Client: The target is the THUMP domain of a probable tRNA sulfurtransferase from Oceanobacillus iheyensis.

Target sequence: EPIIEKLKNVFGIHSLSIAIRVENTEEQIKEGALYALKREANAKTFKVTVKRISKDFPIPSQQMNQILGGHLLANTNDITVNVHEPDVEVRVEIRKEATYITSGT

Starting minibinder: NNPDEINDDLDIYYTFQGGIVPLRLRMNMREPRRTLRVIADNGAKFSRRMTAALARAKERGESYDAAFAEVVAGLLAEREAAEQ

Backbone model:
Amino acid sequence: EPIIEKLKNVFGIHSLSIAIRVENTEEQIKEGALYALKREANAKTFKVTVKRISKDFPIPSQQMNQILGGHLLANTNDITVNVHEPDVEVRVEIRKEATYITSGT
Amino acid sequence: NNPDEINDDLDIYYTFQGGIVPLRLRMNMREPRRTLRVIADNGAKFSRRMTAALARAKERGESYDAAFAEVVAGLLAEREAAEQ
């Protein structure tokens, strides 16, 4: 995206990413995580990290991590899981008002 | 807030006092690219103001994200004034 490349040239900006905000539902979190991963050009491996800041969300972090990992694998090509040294970490932070999803190295 | 919309926050890792600090800004849902554009078009001014705002926030124990939002709001206000 041309504007993102211009932003990377601003002095002081080391790196940047755009956080995706979705509703606190399994379906929206799955689609948001997939969108986040697909934005990462040239990624060959990924890891999902789920942080459930709001304990009101009914799915535990470990189970949500497994759900998201499966969804991402099923809906991408030539991208696999690497929990040790992933090319991309998809970070999912579930808060009371919404879930925030970022990706980066 | 429309529950069927995907919304974006801008996260940057910014060089400050020999290190890198994360800054997050919620972008305007109706005009998200206006925020990106004002920073990109005013890079040197953004850098100068952002570094100063972070220094003030650190001294006062205030939020770095709030400092980020304040700098961007200032740039947006100046752009609107110039367009009139």

Consultant: Every structure and binding outcome here is computed rather than measured.

Client: Binder Leu36 rests against target Ile3 and Leu7. Explain what L36F does to binding.

Consultant: Predicted binding is about unchanged, so the starting design remains the incumbent, our best so far. From the binder's first helix, Phe36 also reaches target Ile4 and Ile18, but leucine apparently serves this hydrophobic patch well enough.

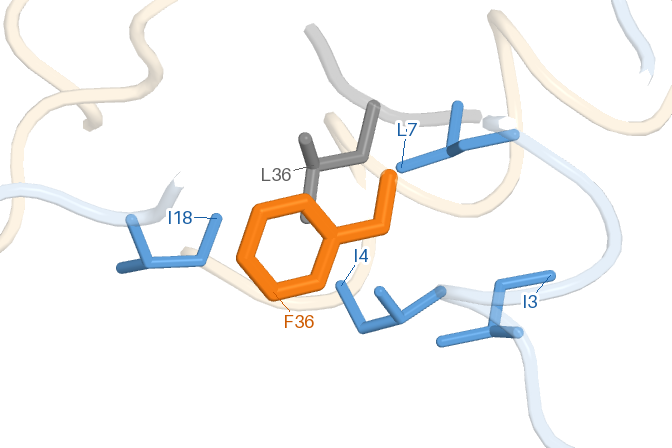
L36F beside target Ile3, Ile4, Leu7 and Ile18, with the old side chain gray, the new one orange and target residues blue. Each close-up shows one of several predicted models, with close polar atoms joined by dashes; the text counts only contacts that most of the models share.

Client: In the binder's first strand, Asp8 touches target Ile18, and Asp11 pairs backbone to backbone with target Ser17. Do D8V and D11T together undermine what the incumbent does well?

Consultant: No, they build on it in the predictions, and both carry forward. Those contacts persist, and binder Tyr13 settles against target Ser15. Valine probably suits an isoleucine neighbor better than a charge does, and both new residues favor strands, but neither can be credited alone.

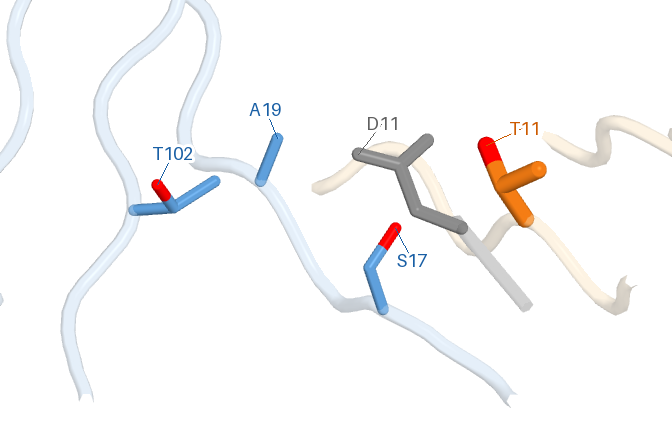
D11T near target Ser17, Ala19 and Thr102.

Client: Binder Asp9 pairs with the backbone of target Ala19. Could D9E boost affinity?

Consultant: Yes, it is expected to, and it joins the incumbent. Glu9 keeps the pairing and lies against target Tyr100, while binder Val8 gains target Ile20. The longer side chain may reach the ring more comfortably while retaining its charge.

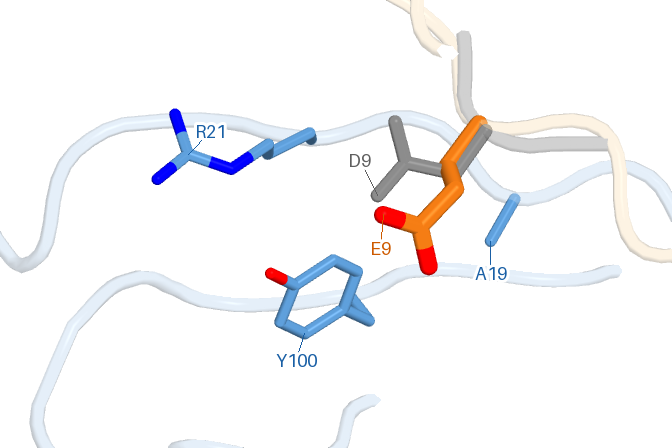
D9E near target Ala19, Arg21 and Tyr100.

Client: Binder Val8 touches target Ile18, Ala19 and Ile20, and binder Tyr14 covers target Gly12 and Ile13. Explain what V8F with Y14F does.

Consultant: The pair slightly impairs predicted binding and is set aside. Phe8 trades target Ala19 for Tyr35, while Phe14 keeps tyrosine's partners. A ring may fit less neatly at position 8, though this round cannot separate the substitutions.

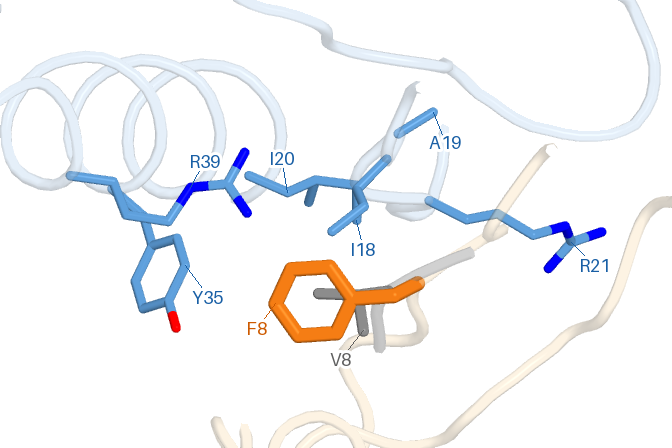
V8F among target residues including Ile18, Ala19, Ile20 and Tyr35.

Client: Does Y14L undermine what binder Tyr14 achieves against target Gly12 and Ile13?

Consultant: No, it keeps pace in the model, and the incumbent stays. Leu14 meets the same residues, suggesting that this contact does not require an aromatic ring.

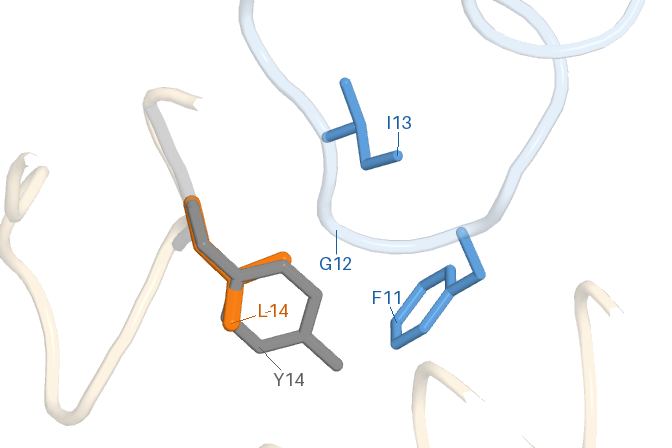
Y14L beside target Phe11, Gly12 and Ile13.

Client: Binder Thr11 pairs with target Ser17, and binder Tyr14 sits on the target's Gly12 loop. Could T11V with Y14W boost binding?

Consultant: No, predicted binding falls, so neither is kept. Both positions retain their partners, but binder Val8 loses target Ile18 and Ile20, and binder Thr15 loses its side-chain hydrogen bond to target Gly12. The strand may sit less well, and either substitution could be responsible.

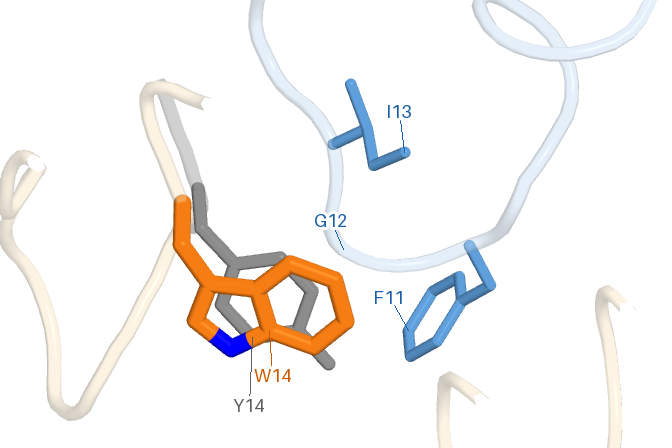
Y14W near target Phe11, Gly12 and Ile13.

Client: Binder Asp41, in the first helix, forms a salt bridge with target Lys6. Explain what D41E does.

Consultant: It leaves computed binding about where it was, and Asp41 stays. Glu41 finds no lasting partner on the target, so the salt bridge probably contributes little.

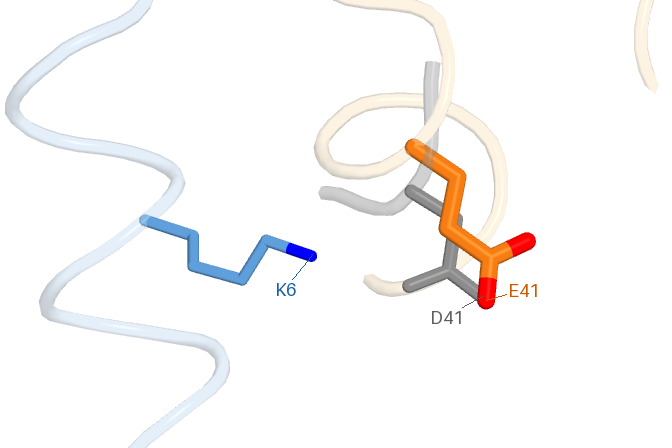
D41E near target Lys6.

Client: Binder Arg26, in the second strand, lies against target Arg21, another positive charge. Does R26Q undermine the incumbent?

Consultant: No, it is predicted to keep pace, without displacing it. Gln26 touches and hydrogen-bonds to target Tyr100, and binder Glu9 gains a salt bridge with target Arg95. Lost packing, including binder Met29 against target Tyr35, may offset any relief from repulsion.

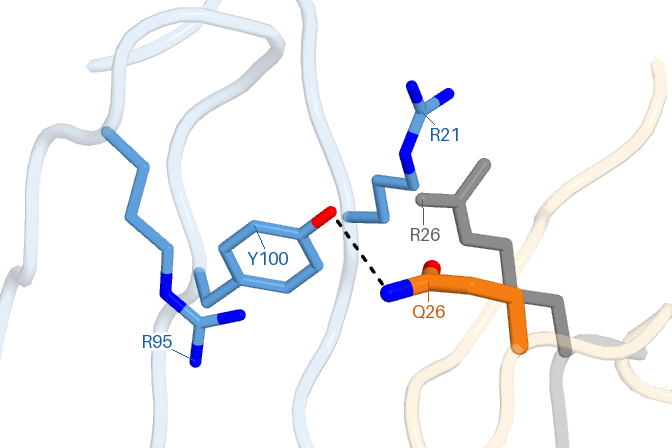
R26Q near target Arg21, Arg95 and Tyr100.

Client: Could T11H boost binding where binder Thr11 pairs with the backbone of target Ser17?

Consultant: No, it reduces modelled binding, so Thr11 stays. His11 preserves the pairing, but binder Tyr13 no longer rests on target Ser15. With other contacts gained elsewhere, the cause is unclear.

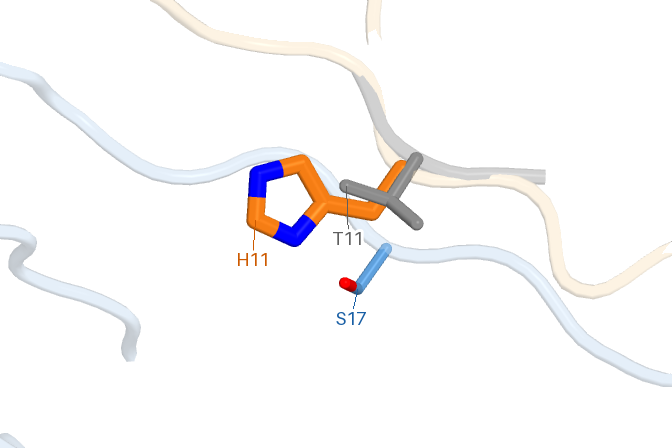
T11H beside target Ser17.

Client: Binder Glu70, in the third helix, has no persistent contact with the target. Explain what E70A does.

Consultant: Predicted binding is essentially unchanged, and the substitution is dropped. Ala70 is also away from the interface, which probably explains the indifference.

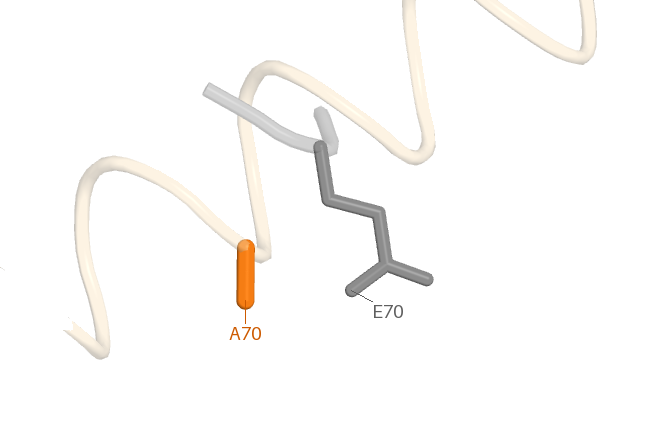
E70A, with no target residue close enough to be drawn.

Client: Binder Ile6, in the loop before the first strand, only grazes target Ile20. Does I6M undermine the incumbent?

Consultant: No, it improves predicted binding and becomes the new incumbent. Met6 nestles against target Ile20, Glu31 and Tyr35. Its longer, flexible side chain plausibly fills space between the target's strand and helix that branched isoleucine cannot reach.

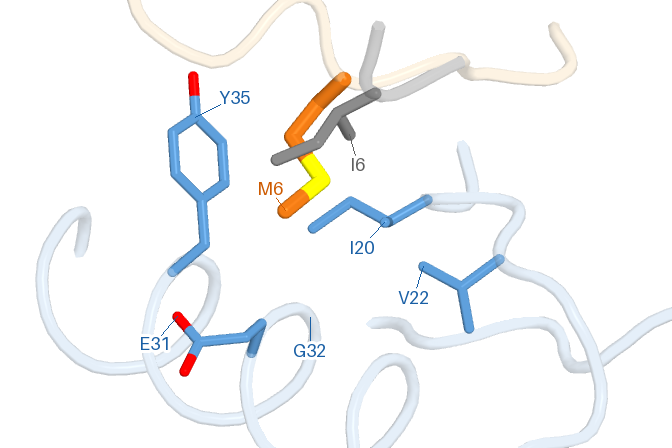
I6M among target Ile20, Val22, Glu31, Gly32 and Tyr35.

Client: Binder Pro32, in the first helix, makes only glancing contact with target Ile18. Could P32L boost affinity?

Consultant: Yes, the model expects a gain, and it carries forward. Leu32 sits against target Ile18, though binder Leu10 gives up that contact. Leucine probably covers this hydrophobic spot better, and replacing proline may also steady the helix.

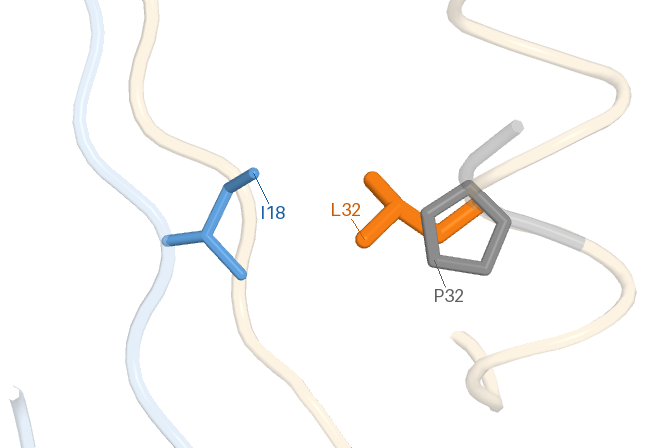
P32L beside target Ile18.

Client: Binder Glu9 pairs with target Ala19 and leans on target Tyr100. Explain what E9W does.

Consultant: It greatly impairs predicted binding, so Glu9 stays. Trp9 keeps both contacts, but binder Pro3 loses target Tyr35 and binder Val8 loses target Ile20. Simply touching the tyrosine seems insufficient: the bulky ring may disturb nearby packing, or the negative charge may matter.

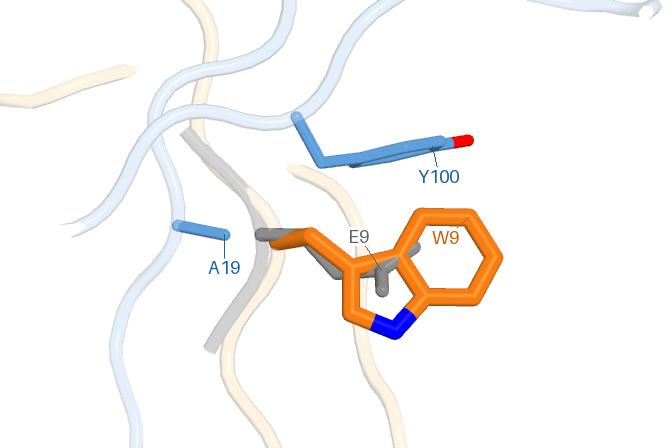
E9W near target Ala19 and Tyr100.

Client: Does Y14F alone undermine binder Tyr14's hold on target Gly12 and Ile13?

Consultant: No, computed binding keeps pace, and the incumbent stands. Phe14 covers the same residues, so the hydroxyl looks dispensable. That hints at V8F behind the earlier slight loss, although the surrounding design has since changed.

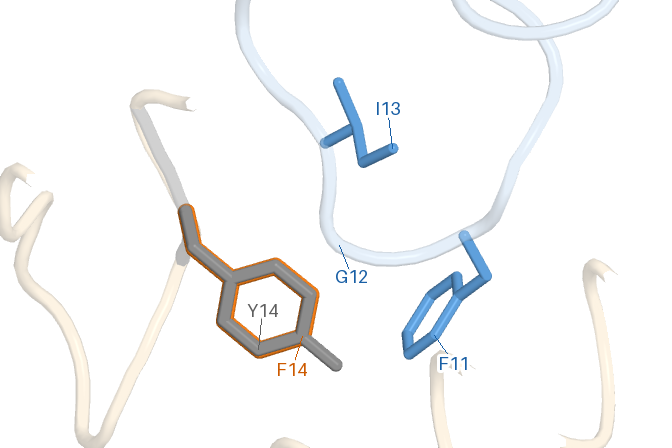
Y14F beside target Phe11, Gly12 and Ile13.

Client: Binder Tyr14 touches target Gly12 and Ile13, and binder Arg26 touches target Arg21. Could Y14H with R26D boost binding?

Consultant: No, predicted binding drops sharply, and both are discarded. His14 loses target Ile13, Asp26 has no stable target contact, and binder Glu9 leaves target Tyr100. Histidine may be too polar for its site, or aspartate may repel binder Glu9; this round isolates neither.

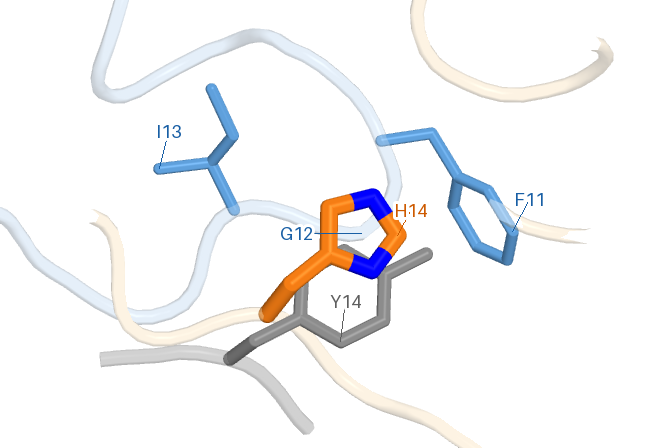
Y14H beside target Phe11, Gly12 and Ile13.

Client: Binder Thr11 still pairs with target Ser17. Explain what T11H does now that the binder carries Met6 and Leu32.

Consultant: This time predicted binding is about unchanged, and Thr11 remains. His11 keeps the pairing, while binder Tyr13 gains contact with target His14. The earlier penalty may depend on the surrounding design, but histidine helps in neither setting.

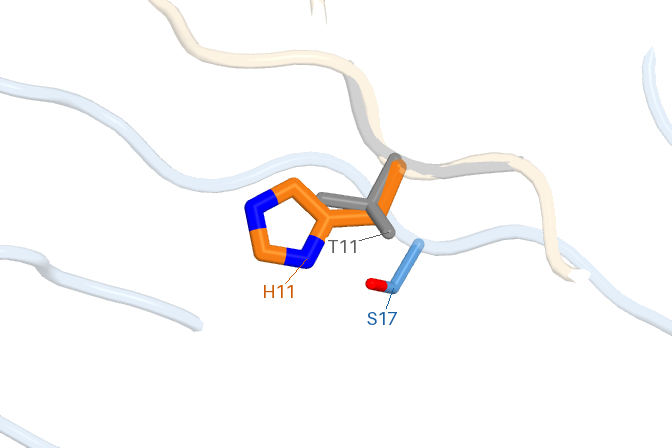
T11H near target Ser17.

Client: Binder Thr15 touches target Gly12 and hydrogen-bonds to it through both backbone and side chain. Does T15R undermine that?

Consultant: No, overall it keeps pace in the predictions, and Thr15 stays. Arg15 retains the backbone pairing, touches target Gly12 and His14, and bonds to the backbone of target Ile13. The new contacts probably just compensate for threonine's lost bond.

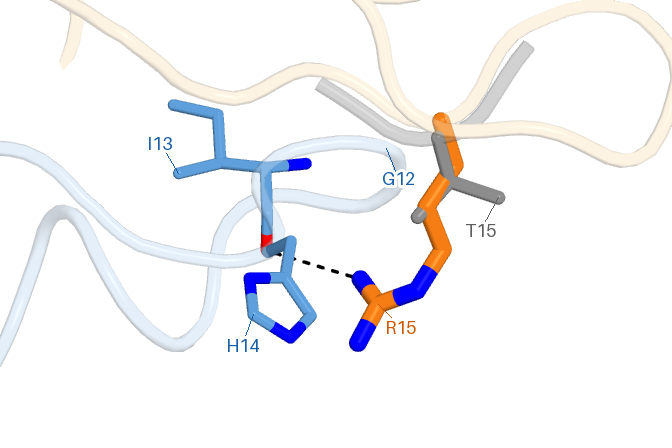
T15R near target Gly12, Ile13 and His14.

Client: Could R26L boost binding, given that binder Arg26 sits against the like charge of target Arg21?

Consultant: No, binding is expected to stay level, so the incumbent holds. Leu26 touches target Arg21 without the charge. As with glutamine, neutrality brings no clear gain, suggesting that the repulsion costs little.

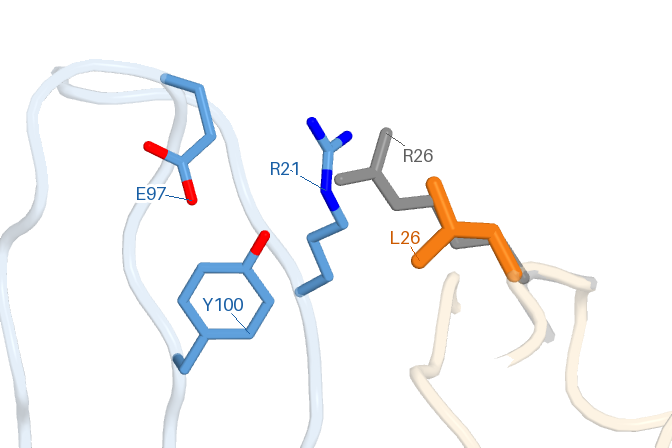
R26L near target Arg21, Glu97 and Tyr100.

Client: Explain what Y14W alone does where binder Tyr14 meets target Gly12 and Ile13.

Consultant: It leaves modelled binding about the same and is not adopted. Trp14 keeps those partners, although binder Thr15 again loses its side-chain bond to target Gly12. This tolerance points toward T11V, or the combination, in the earlier paired loss, though the incumbent differs now.

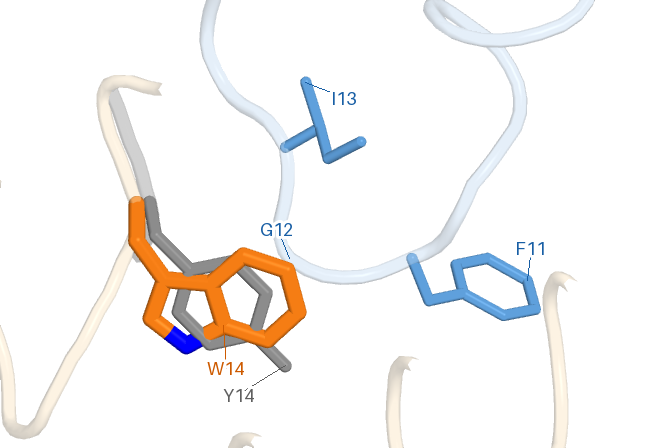
Y14W beside target Phe11, Gly12 and Ile13.

Client: Which design comes out best overall?

Consultant: The one carrying I6M, D8V, D9E, D11T and P32L. Its predicted binding is far better than the starting design's, and its interface is modelled with confidence.

Final sequence: NNPDEMNVELTIYYTFQGGIVPLRLRMNMRELRRTLRVIADNGAKFSRRMTAALARAKERGESYDAAFAEVVAGLLAEREAAEQ

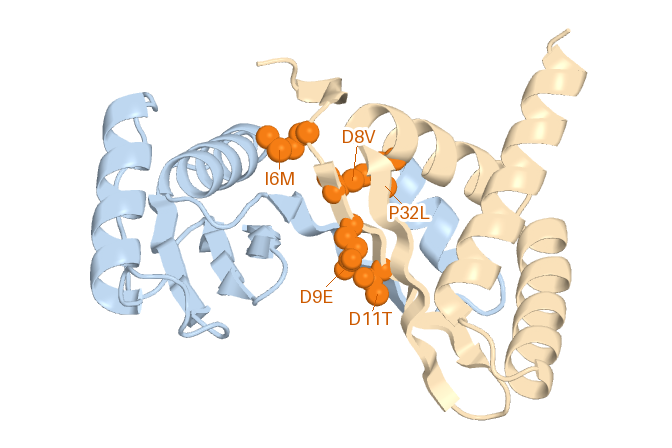
The whole final complex, with the target pale blue, the binder pale orange and side chains that differ from the start as orange spheres.

Client: What does this target want from a binder?

Consultant: The predictions favor a strand that extends the target's sheet, with binder Asn7, Glu9, Thr11, Tyr13 and Thr15 making backbone hydrogen bonds along the target from Arg21 back to Gly12. Alongside it, binder Leu36, Ile39 and Ala40 cover the target helix around Ile3 and Leu7, and binder Phe46 and Ser47 meet the following loop.

They also favor hydrophobic side chains around target Ile18, Ile20 and Tyr35: flexible methionine at binder position 6 and leucine at 32. Valine at 8 and threonine at 11 are supported as a pair, and glutamate is preferred at 9, beside target Tyr100. Binder position 14 accepts leucine, phenylalanine, tyrosine or tryptophan, all of which reach target Ile13.

The predictions argue most strongly against tryptophan at binder position 9 and against histidine at 14 combined with aspartate at 26, and more tentatively against phenylalanine at 8 and valine or histidine at 11. Extra bulk at 36 or a neutral residue at 26 earns no predicted gain, however appealing the new contacts look.